Scientist: The target is a HEPN domain-containing protein from Actinomycetes, possibly just one domain of it: MARWKRGESDVEALLAAGELQKLVGAAANGERLLEKATVTLTTARSAVETDPDSAFVLAYDASRQALTSLLAHQGLRPTTKGGHYAVEQAVRAQFSPGFRQFGALRRRRNELEYPERPGDDATQDEAAEAVDNAQAIIAAAQGLLDQIGMF

The starting design is a 90-residue minibinder: QKESYKELIKEGKMSVIMVADSMYLEMLLSAKNDKEKLKELAKELYDILNEYKDEFGEDYEEYKNDFKEFLKEYKEELGDEYEKLLKKIQ

The predicted pose of the binder on its target:
């Protein structure tokens, strides 16, 4: 099927810079990682009331797995050089602005890693919102994954 | 029966930010697969931006500009709706 054209030049730049690499064959399949994201989110939701910090971190992880699944389904994955940031750049180029809440989740998750500052802990409401945002990201990724071909 | 995005906002089930971002992704998919659905979603997103401007607060200008850029990008798919919506979102 026709590949996703939006953001194509930015994705090509990431490939040319060695920050992404192409996959072919059976490796170019995001379905398993998206299933994993759903399981991770189920765990996150179960923890909202008892451990909001962990619930938030797991919601972020589920979101990242869902976005990585889109790239894998296109036959793309980050190299060691590109790392986590290449995933975010590729997704932003192709699907902006729809996944912008992922960036907000990542920034807040980084703050929770370093709990020395006032207000560093997640509240139950904040964790619940993160789980809802992650659910929306997974649902959108599922819809795109059914429609998206190899890069 | 599926609840509308406006009902989800009114019931407090989704924030205006969550709704708008979800609608952009649905619009991206519709632009590829179903132009009539794209037009319906674009009109609905305009209504949400307009009706809930205060709830968007400081984010409103960013979301308004995103909407304008989306309209320009998908001008062909939107047909007559492009001109109508661009005038309204001014």

How does it sit?

Colleague: These structures and binding outcomes are all computed, and none has been measured. The binder's second helix lays Tyr24, Leu25, Leu28 and Leu29 across a largely nonpolar target surface that includes Trp4, Phe95, Pro97, Phe99, Ala140 and Leu144. Nearby, binder Asp21 joins Glu62, Tyr63 and Asp66 of the fourth helix around target Arg100.

Scientist: Binder Ser22, in the second helix, grazes target Ala136. I'm curious whether S22R leaves the target bound more firmly.

Colleague: Yes, more firmly in the prediction, so this mutant becomes the baseline. The arginine only brushes target Ala139 and Ala140. Binder Asp21 picks up target Gly98 and binder Leu29 reaches target Trp4, though binder Leu25 leaves Ala140. Arginine favors a helix more than serine does, which may matter more than its slight contacts.

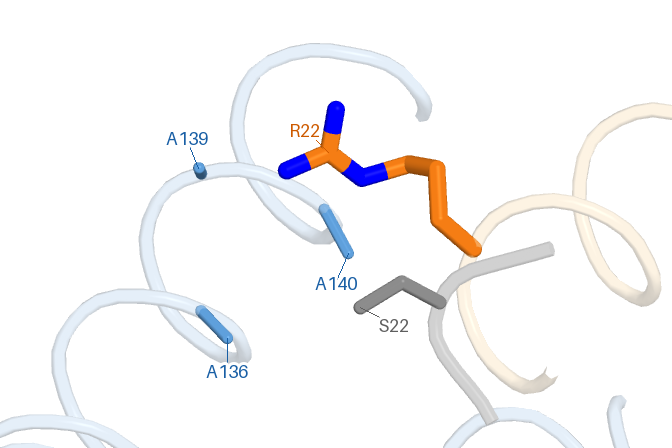
S22R beside target Ala136, Ala139 and Ala140, with the old side chain gray, the new one orange and target residues blue. In every panel, a dashed line is a polar contact in that particular model; the description keeps to bonds found in a majority of the models.

Scientist: Binder Glu58 lies in a loop, with no lasting hold on the target. Would E58D be a gain or a loss for binding?

Colleague: Neither one, as modelled, and Glu58 stays. Aspartate doesn't engage the target either, so shortening the side chain while keeping its charge probably changes little.

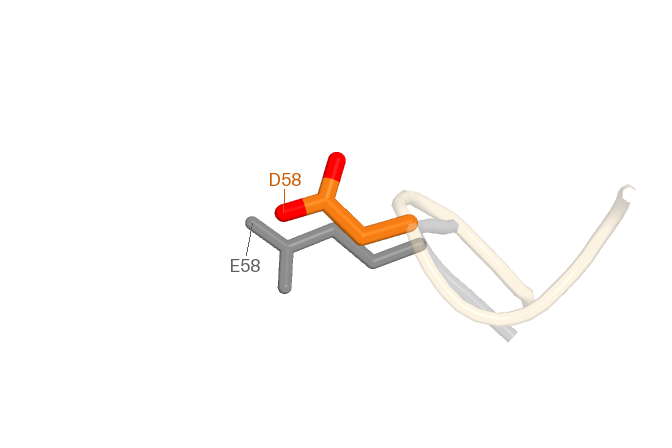
E58D, with no target residue near enough to be drawn.

Scientist: Binder Tyr63 leans against target Arg100 and hydrogen bonds to it. Suppose I say Y63W would impair recognition. True?

Colleague: Not true; predicted recognition stays steady, and the baseline keeps tyrosine. Tryptophan still lies against Arg100, without the hydrogen bond. Binder Asp21 trades its salt bridge for hydrogen bonds to the backbone of target Phe99 and Arg100, which may compensate.

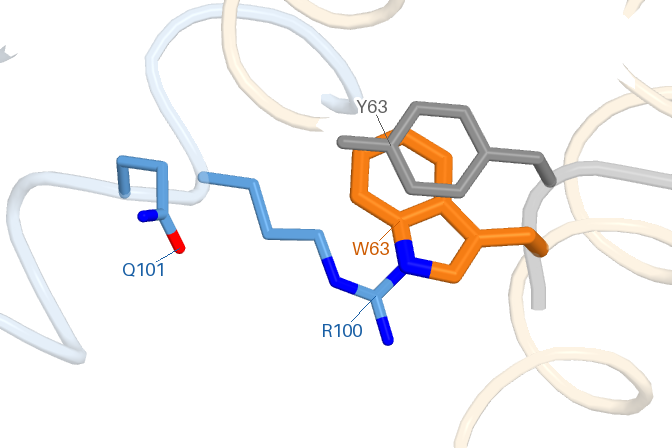
Y63W with target Arg100 and Gln101.

Scientist: Binder Tyr24 rests on Pro97 in a target loop. What happens to binding with Y24A?

Colleague: Predicted binding deteriorates, so the substitution is dropped. Alanine still touches Pro97, while binder Asp21 and Tyr63 lose their salt bridge and hydrogen bond to target Arg100. Similar losses are tolerated in Y63W, so the likelier cause is that a methyl group covers proline much less fully than an aromatic ring.

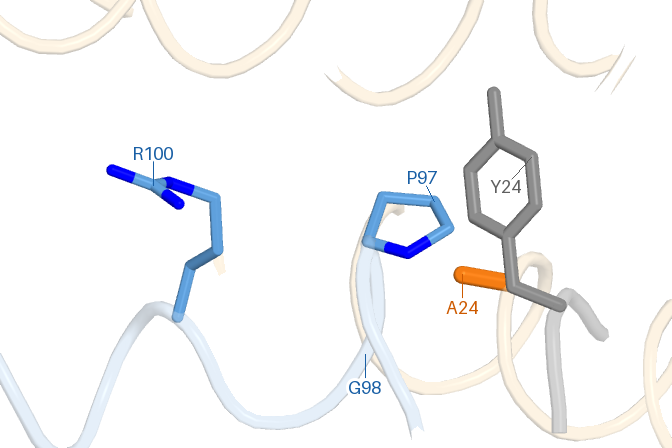
Y24A with target Pro97, Gly98 and Arg100.

Scientist: Binder Glu73, in the fourth helix, forms a salt bridge with target Arg6. Can I order E73D without worrying about losing binding?

Colleague: No, binding is expected to drop, and Glu73 stays. Aspartate keeps the bridge and sits against Arg6, but contacts shuffle elsewhere. Binder Leu28 trades target Arg6 for Leu144, and binder Ile17 leaves target Gln101. Maintaining the bridge with a shorter side chain may pull the rest slightly out of place.

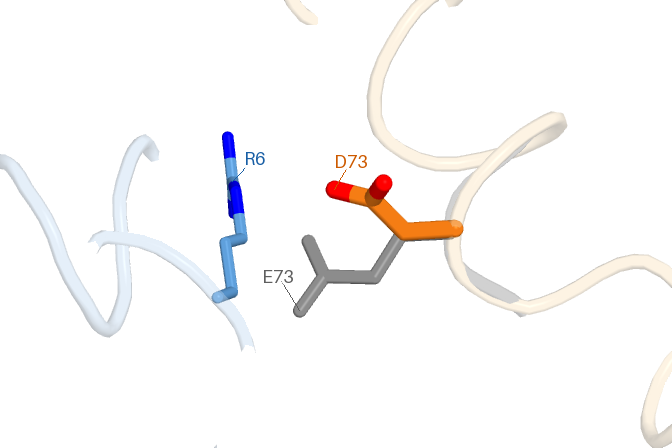
E73D with target Arg6, the old binder laid onto the new pose.

Scientist: Back to binder Tyr24, lying on target Pro97. If the binder carried Y24F, would binding get stronger?

Colleague: Yes, it is predicted to get stronger, and Y24F joins S22R in the baseline. Phenylalanine keeps the Pro97 contact, and no others change. Together with the alanine mutant, this suggests that the ring is the useful part. The hydroxyl may cost something to remove from water without earning it back.

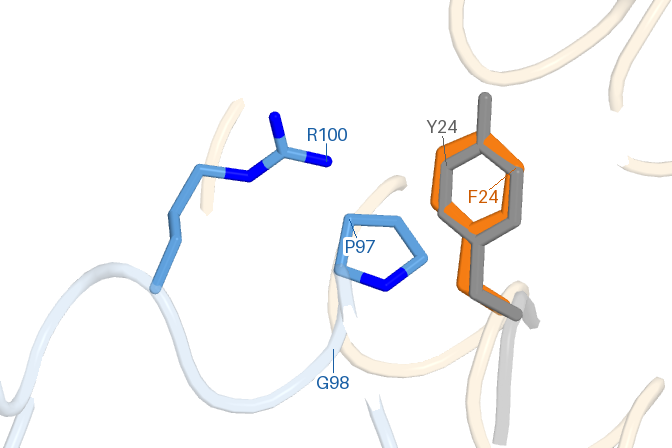
Y24F with target Pro97, Gly98 and Arg100.

Scientist: Binder Asn33, in the loop after the second helix, now just skims target Gln147. I'd like your insight on whether N33K holds the target more firmly than the baseline does.

Colleague: No, far less firmly by the prediction, so Asn33 stays. Lysine also just skims Gln147, and binder Asp21 loses its close fit against target Arg100. Those contacts don't explain so large a drop. Asparagine might support a loop shape that lysine adopts less readily.

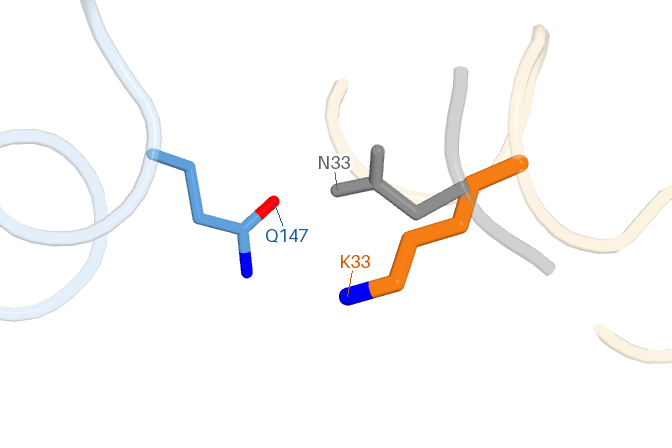
N33K with target Gln147.

Scientist: Next door, binder Lys32 hydrogen bonds to the backbone of target Ala2. Would K32F be a gain or a loss?

Colleague: A large predicted loss, and it isn't kept. Phenylalanine meets target Trp4 but cannot make that hydrogen bond. This loop position may suit a flexible, charged side chain better than a rigid, oily ring.

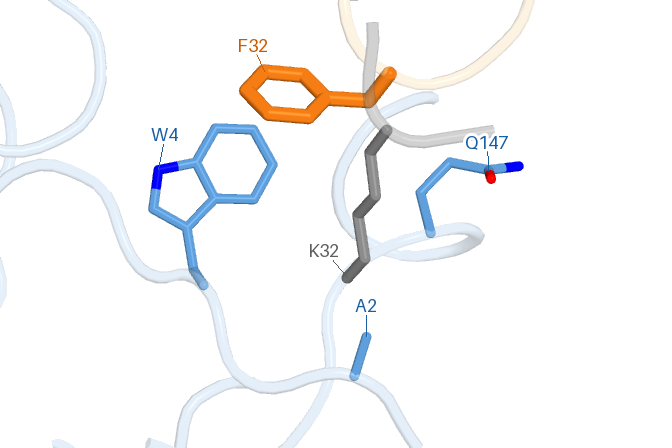
K32F with target Ala2, Trp4 and Gln147.

Scientist: Binder Glu62 makes a salt bridge with target Arg100. Is it true that E62Y would impair recognition?

Colleague: Not true; modelled recognition holds steady, and Glu62 remains. Tyrosine hardly reaches Arg100, and binder Asp21 loses its bridge there too. Meanwhile, binder Met18 gains target Ala136, and binder Leu25 gains target Phe95 and Leu144. The added nonpolar contact may offset the lost charge pairing.

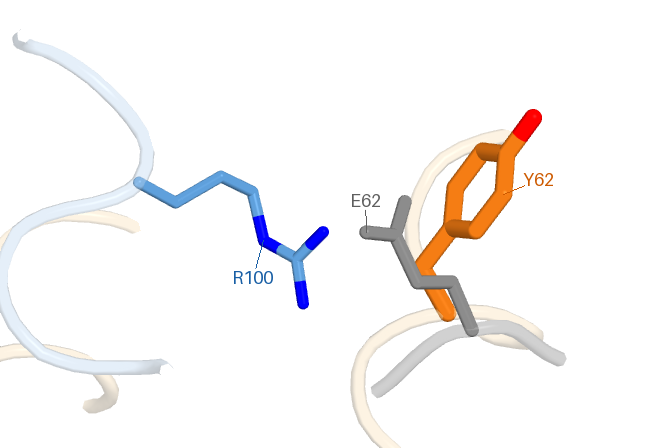
E62Y with target Arg100.

Scientist: Binder Leu25 nestles against target Gly98 and Phe99. What happens to binding when the binder carries L25F?

Colleague: Computed binding deteriorates, so leucine stays. The ring keeps those neighbors and adds target Ala140 and Leu144, but target Arg100 loses its salt bridge with binder Asp21 and its hydrogen bond with binder Tyr63. Since other mutants tolerate such losses, crowding by the larger ring may be part of the cost.

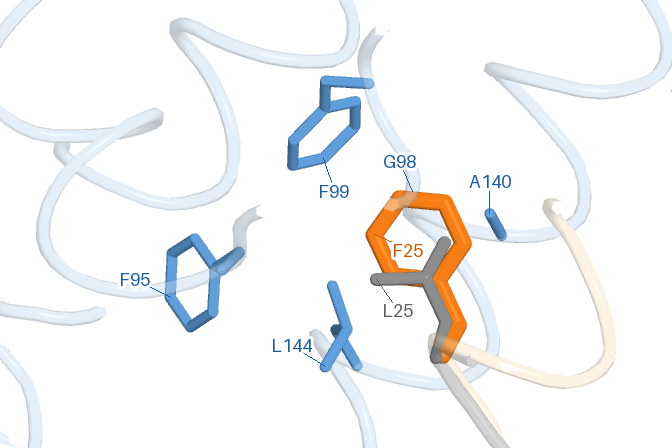
L25F with target Phe95, Gly98, Phe99, Ala140 and Leu144.

Scientist: Binder Leu28 sits among target Trp4, Arg6 and Phe95. Can I order L28Y without risking binding?

Colleague: No, predicted binding drops sharply, and Leu28 stays. This mutant can't be placed reliably on the target, so its contacts are unknown. Tyrosine is plausibly too bulky, or too polar at its tip, for the space leucine fills.

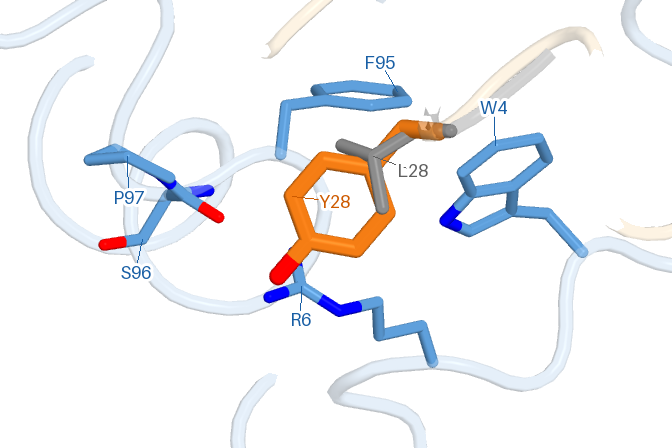
L28Y laid onto the earlier design's pose, with target Trp4, Arg6, Phe95, Ser96 and Pro97.

Scientist: Binder Met18, in the second helix, lightly touches target Asp132, Asn133 and Ala136. Would binding get stronger with M18E?

Colleague: No, it is expected to weaken instead, so methionine stays. Glutamate settles against Ala136, but brings a negative charge near target Asp132 and onto a nonpolar spot. Either could be unfavorable.

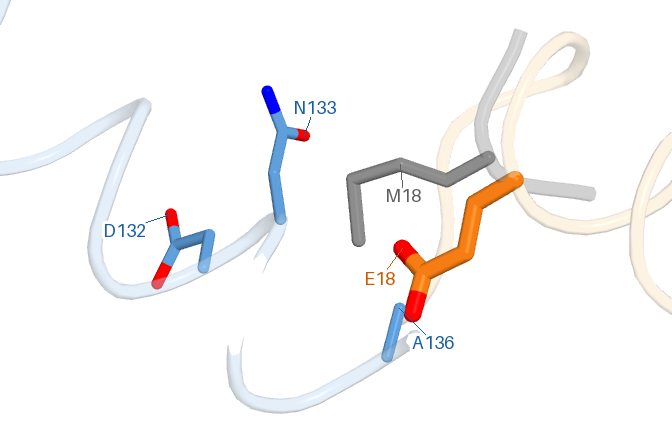
M18E with target Asp132, Asn133 and Ala136.

Scientist: Binder Leu29 contacts target Trp4, Leu144 and Gln147. I wonder whether L29V leaves the target bound more firmly.

Colleague: Yes, more firmly as modelled, and L29V enters the baseline. The binder shifts, setting valine against target Ala140 and Gly143, with its backbone hydrogen bonded to target Gln147. Binder Leu25 gains target Ala136 and Ala140, and binder Met18 reaches target Glu129, while binder Asp21 and Leu28 give up some contact. The shorter side chain probably lets the helix settle closer to the target's small alanine and glycine residues.

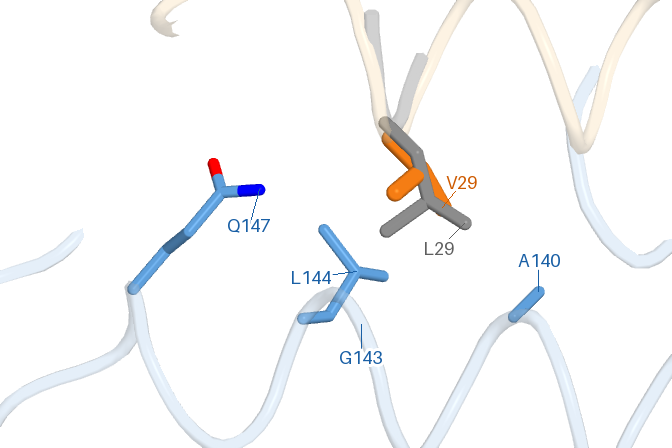
L29V with target Ala140, Gly143, Leu144 and Gln147, the old binder laid onto the new pose.

Scientist: In this pose, binder Lys32 only grazes target Gln147. Would K32F be a gain or a loss here?

Colleague: Again a large predicted loss, so lysine stays. The ring touches target Trp4, Leu144 and Gln147, but binder Leu28 loses Trp4, and binder Val29 loses its hydrogen bond to Gln147. Phenylalanine reaches Trp4 in both backgrounds without benefit, and here it may displace better interactions.

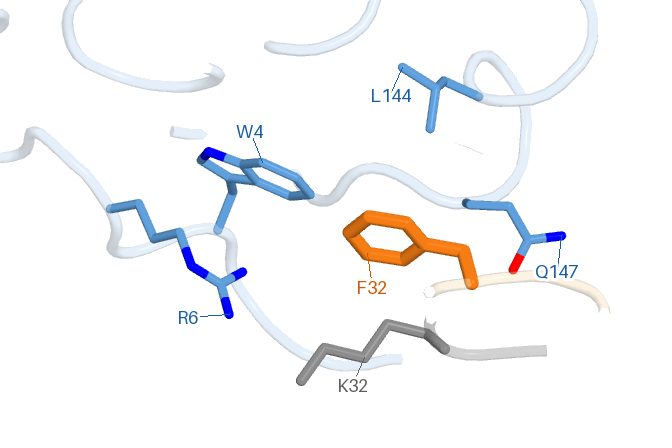
K32F with target Trp4, Arg6, Leu144 and Gln147.

Scientist: Binder Glu26, in the second helix, makes no consistent target contact. E26S would impair recognition: true?

Colleague: True, predicted recognition is impaired, and Glu26 stays. Serine doesn't engage the target either, yet the pose shifts. Binder Leu25 loses target Ala136 and Ala140, and binder Met18 moves from target Glu129 to Asp132, undoing part of the change seen with L29V. The effect is presumably indirect, perhaps through a less stable helix.

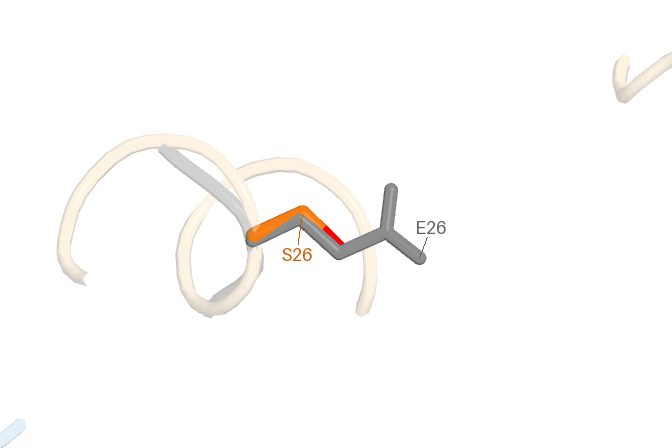
E26S, the old binder laid onto the new pose, with no target residue near enough to be drawn.

Scientist: Which design comes out best overall?

Colleague: S22R/Y24F/L29V, which has a confidently modelled interface and is predicted to bind far better than the start: QKESYKELIKEGKMSVIMVADRMFLEMLVSAKNDKEKLKELAKELYDILNEYKDEFGEDYEEYKNDFKEFLKEYKEELGDEYEKLLKKIQ

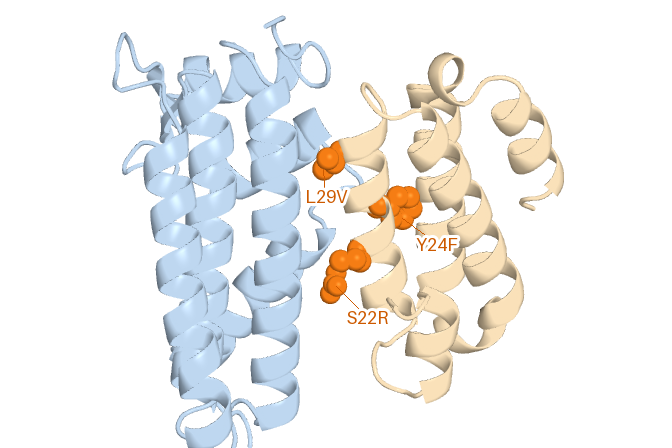
The whole final complex, with the target pale blue, the binder pale orange and the S22R/Y24F/L29V side chains as orange spheres.

Scientist: So what does this target want from a binder?

Colleague: The predictions favor a helix with carefully sized nonpolar side chains. On the binder, that means a ring without a hydroxyl at 24, over target Pro97, and leucine at 25, between target Phe99 and Ala140. Leucine at 28 fits against target Trp4, Phe95, Phe99 and Leu144, and compact valine at 29 suits target Ala140 and Gly143.

Beside that patch, binder Asp21, Glu62 and Asp66 offer negative charge to target Arg100, and Tyr63 adds a ring, with some latitude at 62 and 63. Elsewhere on the binder, the predictions prefer arginine to serine at 22, and favor keeping Glu26, Lys32, Asn33 and Glu73 despite their sparse contacts in the final pose.

They argue against glutamate at 18, removing the ring at 24, and the aromatic replacements tried at 25, 28 and 32. A larger side chain can touch more of this target and still lower predicted binding.